Substitutions in a minibinder against a DUF3703 domain-containing protein

The target is a DUF3703 domain-containing protein from Alphaproteobacteria.

Target sequence: MGREIISAALAQEYRLHAEALQAGDIPSAWNHLERAHILAQAWLVPHIVSHGKMLAFAVAQRDWREAAGQILRLVLAPLGNLTGRLPFGNTGRSIVNAFAPMDIPPDLAVILTRGDE

Starting binder sequence: MTVEEFLDLLLSFLQTLAEKGGLEPYLSAPIDDVKQFKSVLKNTPPPTKATWRRAIRKGLRKLNGEDDDDDDD

All structures and outcomes described here are computed predictions, and none has been tested in the laboratory.

Round 1 makes p.Phe37Asp in the starting binder, which serves as the reference until a variant improves on it. Phe37, in helix 2, packs against target Leu76, Leu79, Arg85 and Phe99. Predicted binding is weaker, and the substitution is dropped. The model can no longer place the binder with confidence, probably because a short, charged side chain neither fills this largely hydrophobic site nor sheds its water easily.

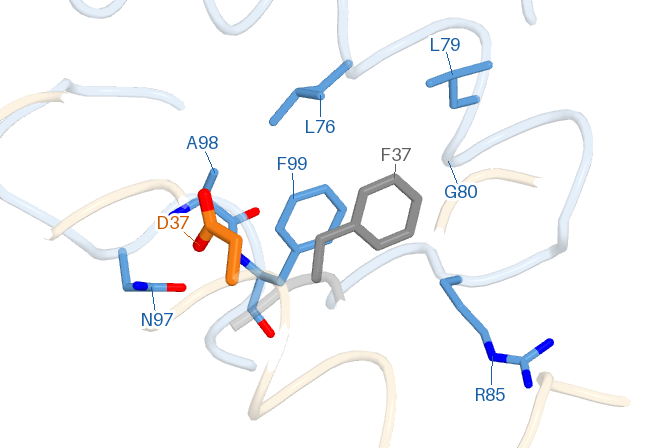
The p.Phe37Asp variant laid onto the reference pose, with the old side chain gray, the new one orange, and target residues including Leu76, Leu79 and Phe99 blue. Only one of the repeated predictions is pictured each time, with dashes for its possible hydrogen bonds; the text goes by what most predictions agree on, which may be fewer bonds.

Round 2 tries p.Leu10Tyr in helix 1, where the leucine only grazes target Leu72, Val75 and Leu76. By the model, the variant is less likely to bind, and it is set aside. No reliable pose emerges. A tyrosine ring may be too bulky here, either for the interface or for the binder's own core.

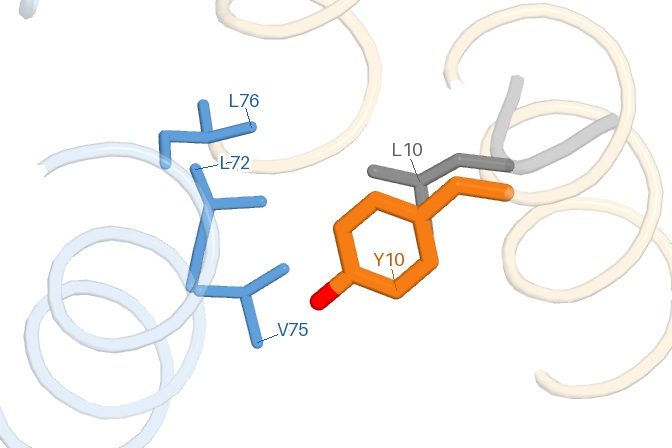
The p.Leu10Tyr site with target Leu72, Val75 and Leu76.

Round 3 combines p.Val3Phe, p.Phe37Tyr, p.Pro45Asp and p.Pro47Leu. Val3 in helix 1 rests on target Leu79 and Thr83, and Phe37 occupies its hydrophobic site. In the binder's loop, Pro45 brushes target Arg85, while Pro47 meets target Gly84 and Phe88. Predicted binding is far weaker, so the reference stands. The binder's placement becomes uncertain, and the loss cannot be assigned to any one substitution.

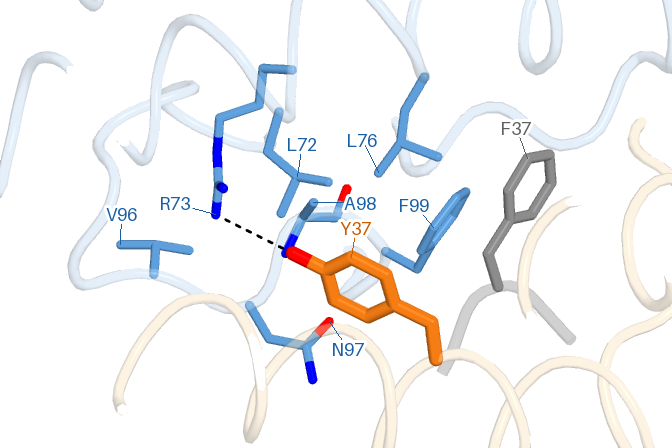
The p.Phe37Tyr site with target residues including Leu72, Leu76 and Phe99.

Round 4 introduces p.Gln36Ser in helix 2, where the glutamine lies against target Asn97. The substitution is predicted to be advantageous, and this variant becomes the reference. Ser36 forms a hydrogen bond to that same asparagine, which suggests that the shorter side chain puts its polar group at a more suitable distance.

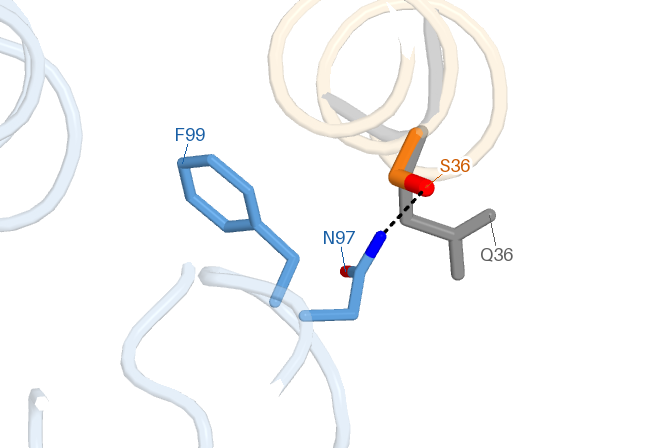
The p.Gln36Ser site with target Asn97 and Phe99.

Round 5 tests p.Trp52Arg in helix 3, replacing a ring that packs against target Phe88 and Leu112. Predicted binding is about the same, and the tryptophan stays. Arg52 keeps the Phe88 contact and forms a salt bridge with target Asp116, but binder Arg53 loses its own bridge to that aspartate. One ion pair appears simply to replace another.

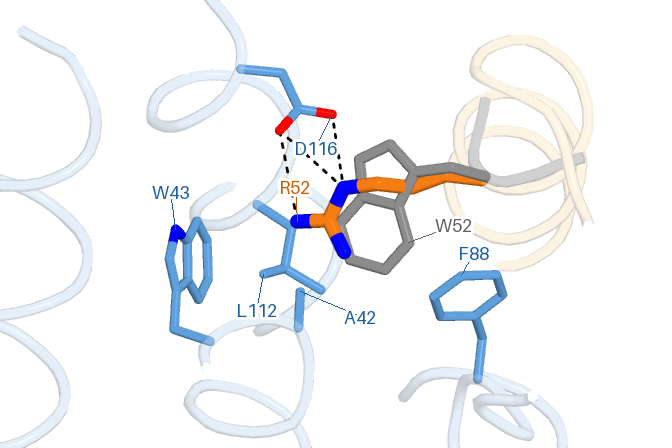
The p.Trp52Arg site with target residues including Phe88, Leu112 and Asp116.

Round 6 brings together p.Phe6Val, p.Val34Asp, p.Ser36Thr and p.Pro47Thr. Phe6 in helix 1 covers target Val75 and Leu79, Val34 in helix 2 touches target Leu72, Ser36 bonds to target Asn97, and Pro47 sits on target Gly84. The variant is predicted to bind far more weakly and is discarded. The model finds no dependable arrangement for the pair. Shrinking one hydrophobic side chain and replacing another with a charge are plausible causes, though neither is tested alone.

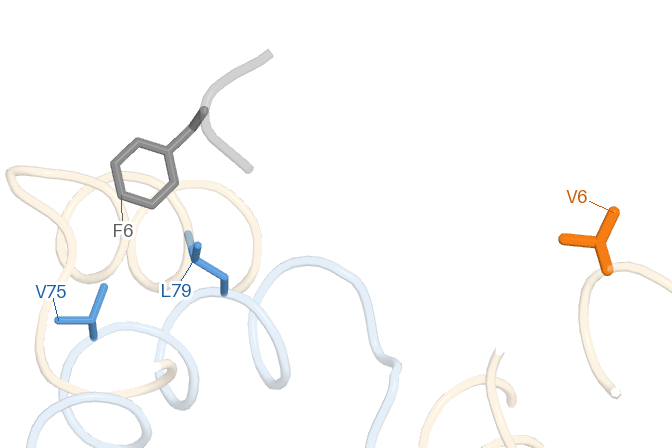
The p.Phe6Val site, with the variant laid onto the reference pose, beside target Val75 and Leu79.

Round 7 makes p.Asp33Glu, p.Pro47Ile, p.Thr51Asn and p.Trp52Arg. Asp33 in helix 2 forms a salt bridge with target Arg73, touches target Leu72 and Ala98, and hydrogen bonds to target Asn97 and the Ala98 backbone. Pro47 meets target Gly84, Thr51 in helix 3 skims target Phe88, and Trp52 lies on target Phe88 and Leu112. Together the substitutions are predicted to be damaging, and none is kept.

Glu33 retains the salt bridge and the Leu72 contact but loses the hydrogen bonds, and binder Tyr26 and Pro30 lose their packing on the target. Asn51 makes no lasting contact, while Arg52 again pairs with target Asp116. Ile47 reaches target Phe88 and forms a backbone hydrogen bond with target Gly84, and the backbone of binder Leu41 bonds to target Arg85. The losses along helix 2 may outweigh these gains.

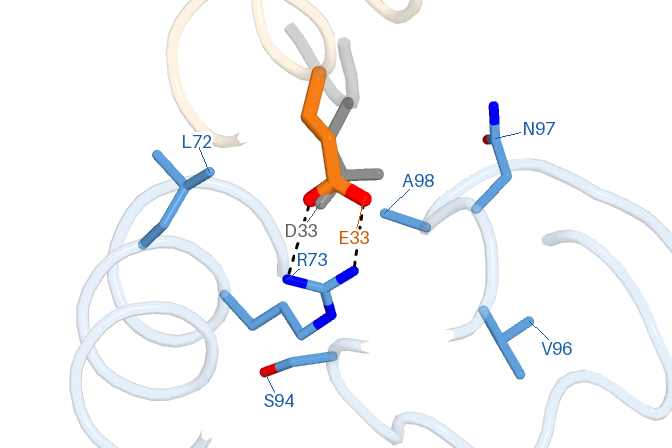
The p.Asp33Glu site with target residues including Arg73, Asn97 and Ala98.

Round 8 tries p.Val40Leu in helix 2, where the valine leans on target Arg85. The substitution is predicted to be tolerated, without a gain that would change the reference. Leu40 keeps that contact and extends to target Phe99, but the added packing seems to count for little.

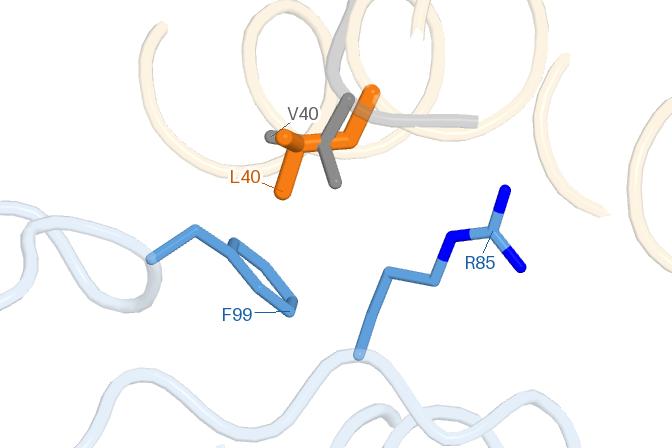
The p.Val40Leu site with target Arg85 and Phe99.

Round 9 places p.Pro47Tyr in the loop, where the proline rests on target Gly84. Predicted binding is far stronger, and the variant takes over as the reference. Tyr47 packs against target Gly84, Leu86 and Phe88, and its backbone hydrogen bonds to that of Gly84. The backbone of binder Leu41 also gains a bond to target Arg85.

Proline has no amide hydrogen to donate, so replacing it probably lets the two backbones pair, while the ring covers more nonpolar surface. Isoleucine makes the same backbone bond in round 7, so that bond does not guarantee a gain when other positions change too.

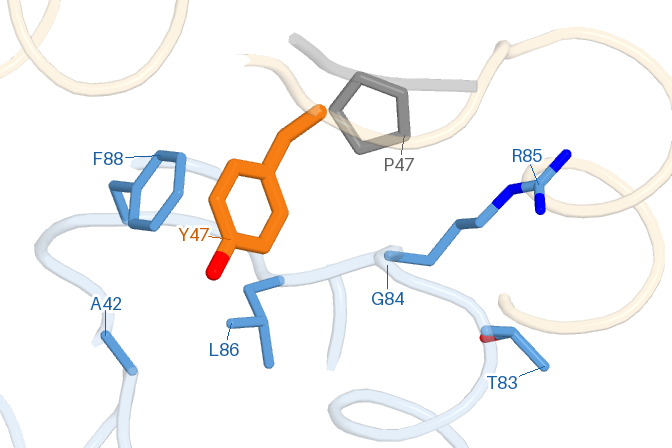
The p.Pro47Tyr site with target residues including Gly84, Leu86 and Phe88.

Round 10 applies p.Trp52Arg to the new reference, in which the tryptophan touches target Ala42, Phe88 and Leu112. The variant is about as likely to bind, by the model, and is not adopted. As in round 5, Arg52 stays on target Phe88 and takes over the bridge to target Asp116 from binder Arg53, apparently an even trade.

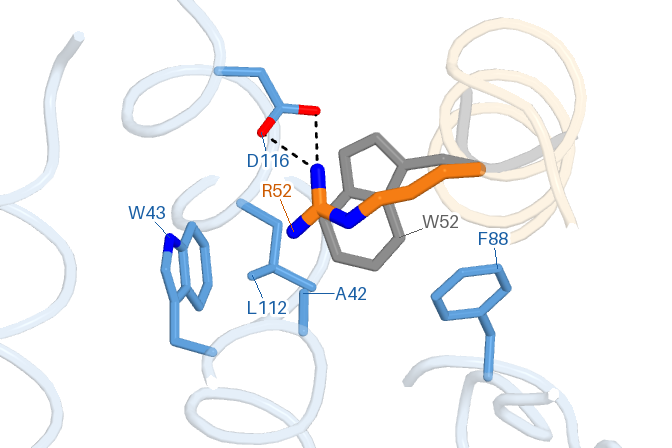
The p.Trp52Arg site with target residues including Ala42, Phe88 and Asp116.

Round 11 combines p.Lys20Glu, p.Ala29His, p.Thr51Asp and p.Gly59Pro. Lys20 in helix 1 and Ala29 in helix 2 have no persistent contact with the target. In helix 3, Thr51 grazes target Phe88, and Gly59 only just reaches target Ile104, Pro106 and Ala109. The variant is predicted to bind more tightly, and all four substitutions pass into the reference.

Pro59 now packs against the patch that glycine skimmed, and His29 meets target Ile95. Glu20 still has no steady partner, and Asp51 remains marginal. Binder Trp52 gains target Trp43, binder Ile56 exchanges target Ala109 for Asp116, and binder Asp33 lets go of target Leu72 and Asn97. The new packing could explain the gain, even though proline often strains a helix, but the individual contributions are not separated.

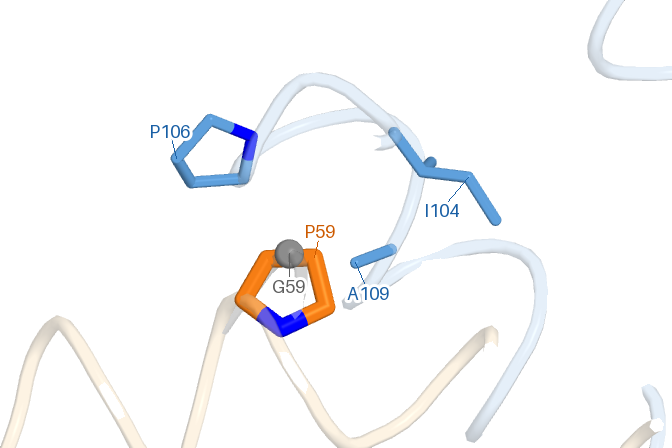
The p.Gly59Pro site with target Ile104, Pro106 and Ala109.

Round 12 makes p.Ser36Gln, replacing a serine that hydrogen bonds to target Asn97 and touches target Phe99. Predicted binding is weaker, so the serine is retained. Gln36 keeps the Phe99 contact but lacks the hydrogen bond. This mirrors round 4 and supports the inference that a short hydroxyl side chain suits the spacing here.

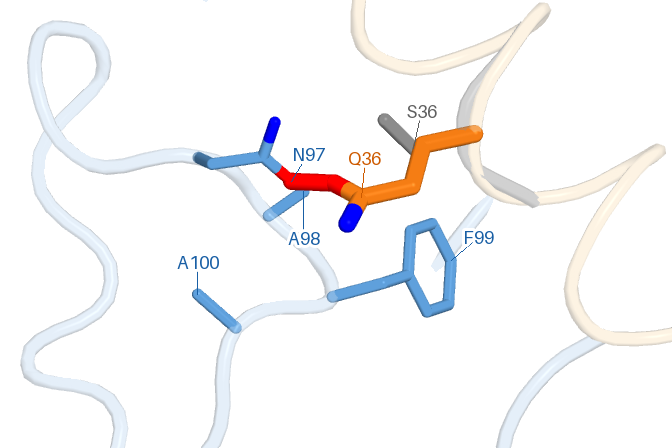
The p.Ser36Gln site with target residues including Asn97 and Phe99.

Round 13 returns to p.Val40Leu, with the valine still against target Arg85. Predicted binding is essentially unchanged, and the reference holds. Leu40 again adds target Phe99, while binder Asp33 recovers target Leu72 and Asn97, and binder Phe37 reaches target Gly80. The contacts do not explain why these additions bring no benefit.

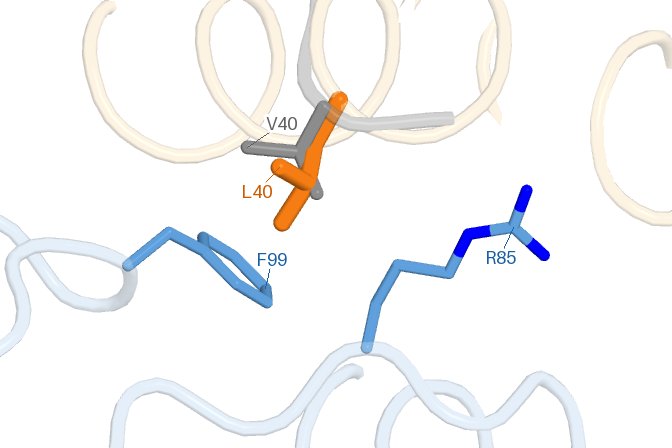
The p.Val40Leu site beside target Arg85 and Phe99.

Round 14 tests p.Asp33Val, p.Leu41Thr, p.Tyr47Phe and p.Ala55Leu. Asp33 holds target Arg73 and the Ala98 backbone, and Leu41 in helix 2 lies on target Thr83 and Arg85. Tyr47 covers target Gly84, Leu86 and Phe88, and Ala55 in helix 3 also meets that phenylalanine. By the model, the variant is far less likely to bind, and it is rejected. Its position on the target is unresolved. Valine cannot supply the aspartate's salt bridge, which may matter, but the other substitutions could contribute as much.

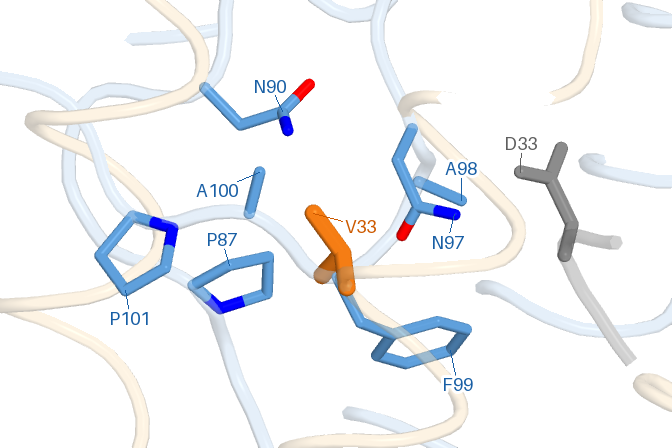
The p.Asp33Val site, with the variant laid onto the reference pose, and target residues including Asn97, Ala98 and Phe99.

Round 15 introduces p.Pro25Lys in helix 2, where the proline's backbone hydrogen bonds to target Arg65. The substitution is predicted to be neutral and is not carried forward. Lys25 preserves the bond and packs against the arginine, but this brings two positive charges together. The packing and the repulsion may roughly cancel.

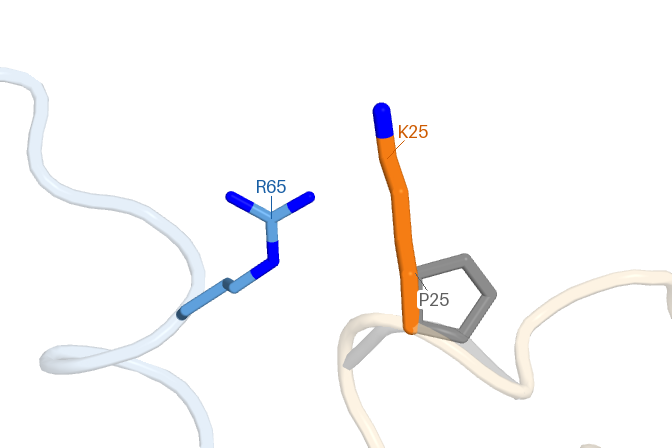
The p.Pro25Lys site with target Arg65.

Round 16 alters helix 2 with p.Asp33Glu, p.Ser36Asn, p.Phe37Ser and p.Leu41Phe. Asp33 engages target Arg73 and Ala98, Ser36 meets target Asn97 and Phe99, Phe37 sits among target Leu76, Leu79 and Phe99, and Leu41 rests on target Thr83 and Arg85. The combination is predicted to be severely damaging, leaving the reference in place.

Glu33 keeps the salt bridge and the bond to the target backbone, but Asn36 only brushes target Asn97, and Ser37 loses both target leucines. Phe41 spreads onto target Leu79 and Phe99, while binder Val3, Tyr26 and His29 each give up some packing. One reading is that a ring at position 41 cannot make up for the one removed at 37, although the lost Ser36 bond may also contribute.

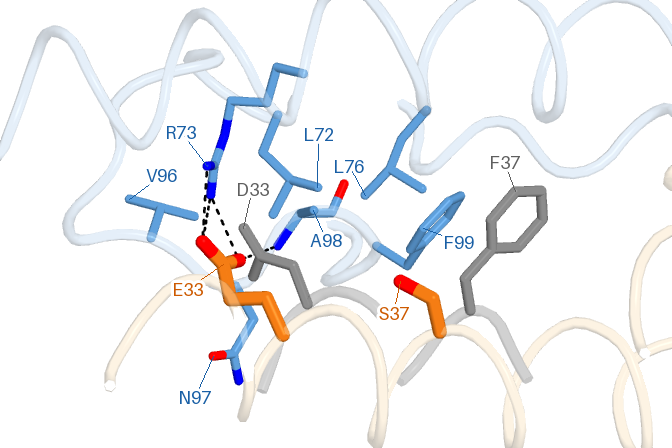
The p.Asp33Glu and p.Phe37Ser sites with target residues including Arg73, Leu76, Ala98 and Phe99.

Round 17 tries p.Lys62Arg in helix 3, where the lysine forms a salt bridge with target Asp103. The variant is predicted to bind about as tightly, and the lysine remains. Arg62 makes the same bridge, so either positive side chain seems to serve.

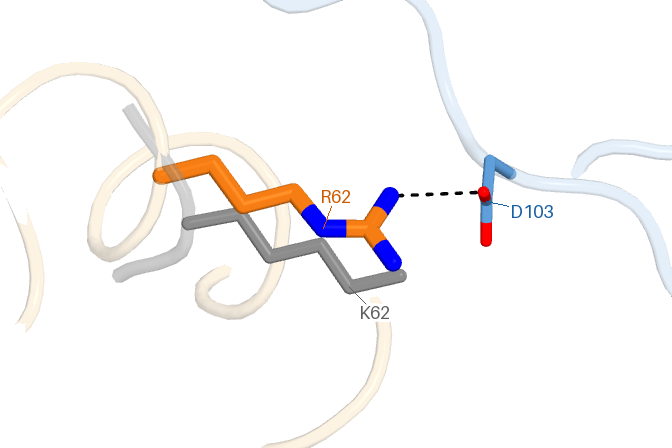
The p.Lys62Arg site with target Asp103.

Round 18 groups p.Ser28Thr, p.His29Arg, p.Trp52Arg and p.Asp70Ala. Ser28 in helix 2 and Asp70 in the acidic tail have no stable target partner, and His29 touches target Ile95. Trp52 packs against target Ala42, Trp43, Phe88 and Leu112 and hydrogen bonds to target Asp116. The set is predicted to be tolerated but no better, so it is left out.

Thr28 and Ala70 gain no contacts, and Arg29 keeps target Ile95. Arg52 holds target Phe88 and again replaces binder Arg53 as the partner of target Asp116. These exchanges appear to balance out.

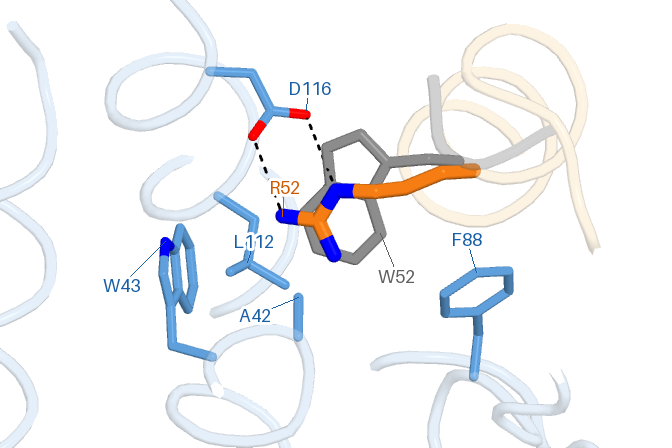
The p.Trp52Arg site with target Ala42, Trp43, Phe88, Leu112 and Asp116.

Round 19 makes p.Leu14Val in helix 1, where the leucine has a glancing contact with target Leu72. Predicted binding stays about level, and the reference is unchanged. Val14 has no steady contact with the target, while binder Leu10 now packs against target Leu72. The original contact was probably too light to matter.

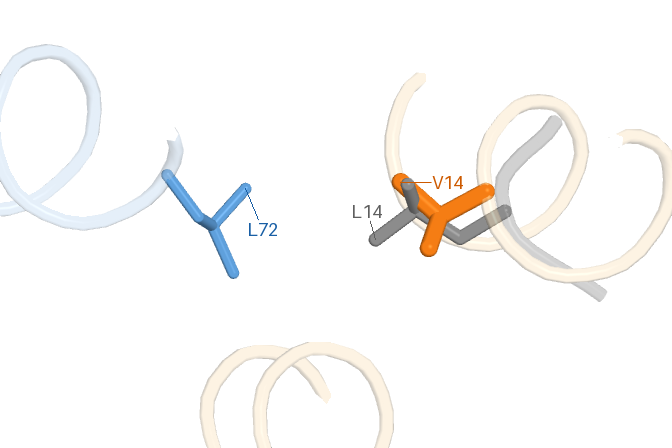
The p.Leu14Val site with target Leu72.

The best design overall is the reference from round 11, which carries p.Lys20Glu, p.Ala29His, p.Gln36Ser, p.Pro47Tyr, p.Thr51Asp and p.Gly59Pro. Its predicted binding is far stronger than that of the starting binder, and its interface is modelled with confidence.

Final binder sequence: MTVEEFLDLLLSFLQTLAEEGGLEPYLSHPIDDVKSFKSVLKNTPPYTKADWRRAIRKPLRKLNGEDDDDDDD

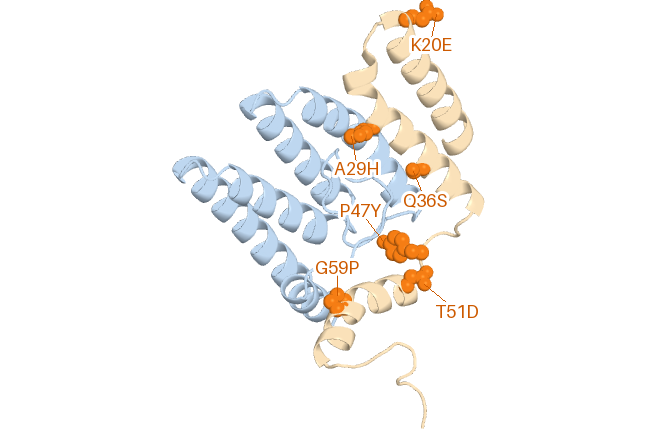
The whole final complex, with the target pale blue, the binder pale orange, and side chains that differ from the start as orange spheres.

The predictions favor a binder that covers the target's hydrophobic stretch of Leu72, Val75, Leu76 and Leu79 with nonpolar side chains, here Phe37 supported by Val3, Phe6 and Val34. Beside it they favor short polar residues, with Ser36 bonding to target Asn97 and, on less direct evidence, Asp33 pairing with target Arg73. The largest gain from a single substitution comes from Tyr47, which offers a backbone hydrogen bond to target Gly84 and a ring to target Leu86 and Phe88.

Packing by binder His29 on target Ile95 and by Pro59 near target Pro106 accompanies a further predicted gain, though only as part of a group. Binder position 52 accepts tryptophan or arginine against target Phe88, and positive side chains at 53 and 62 meet target Asp116 and Asp103. The predictions argue against aspartate at binder position 37, tyrosine at 10, glutamine at 36 and proline at 47, and against combinations that put small or polar residues into the hydrophobic face. Extra contact from Leu40 or Lys25 brings no predicted advantage.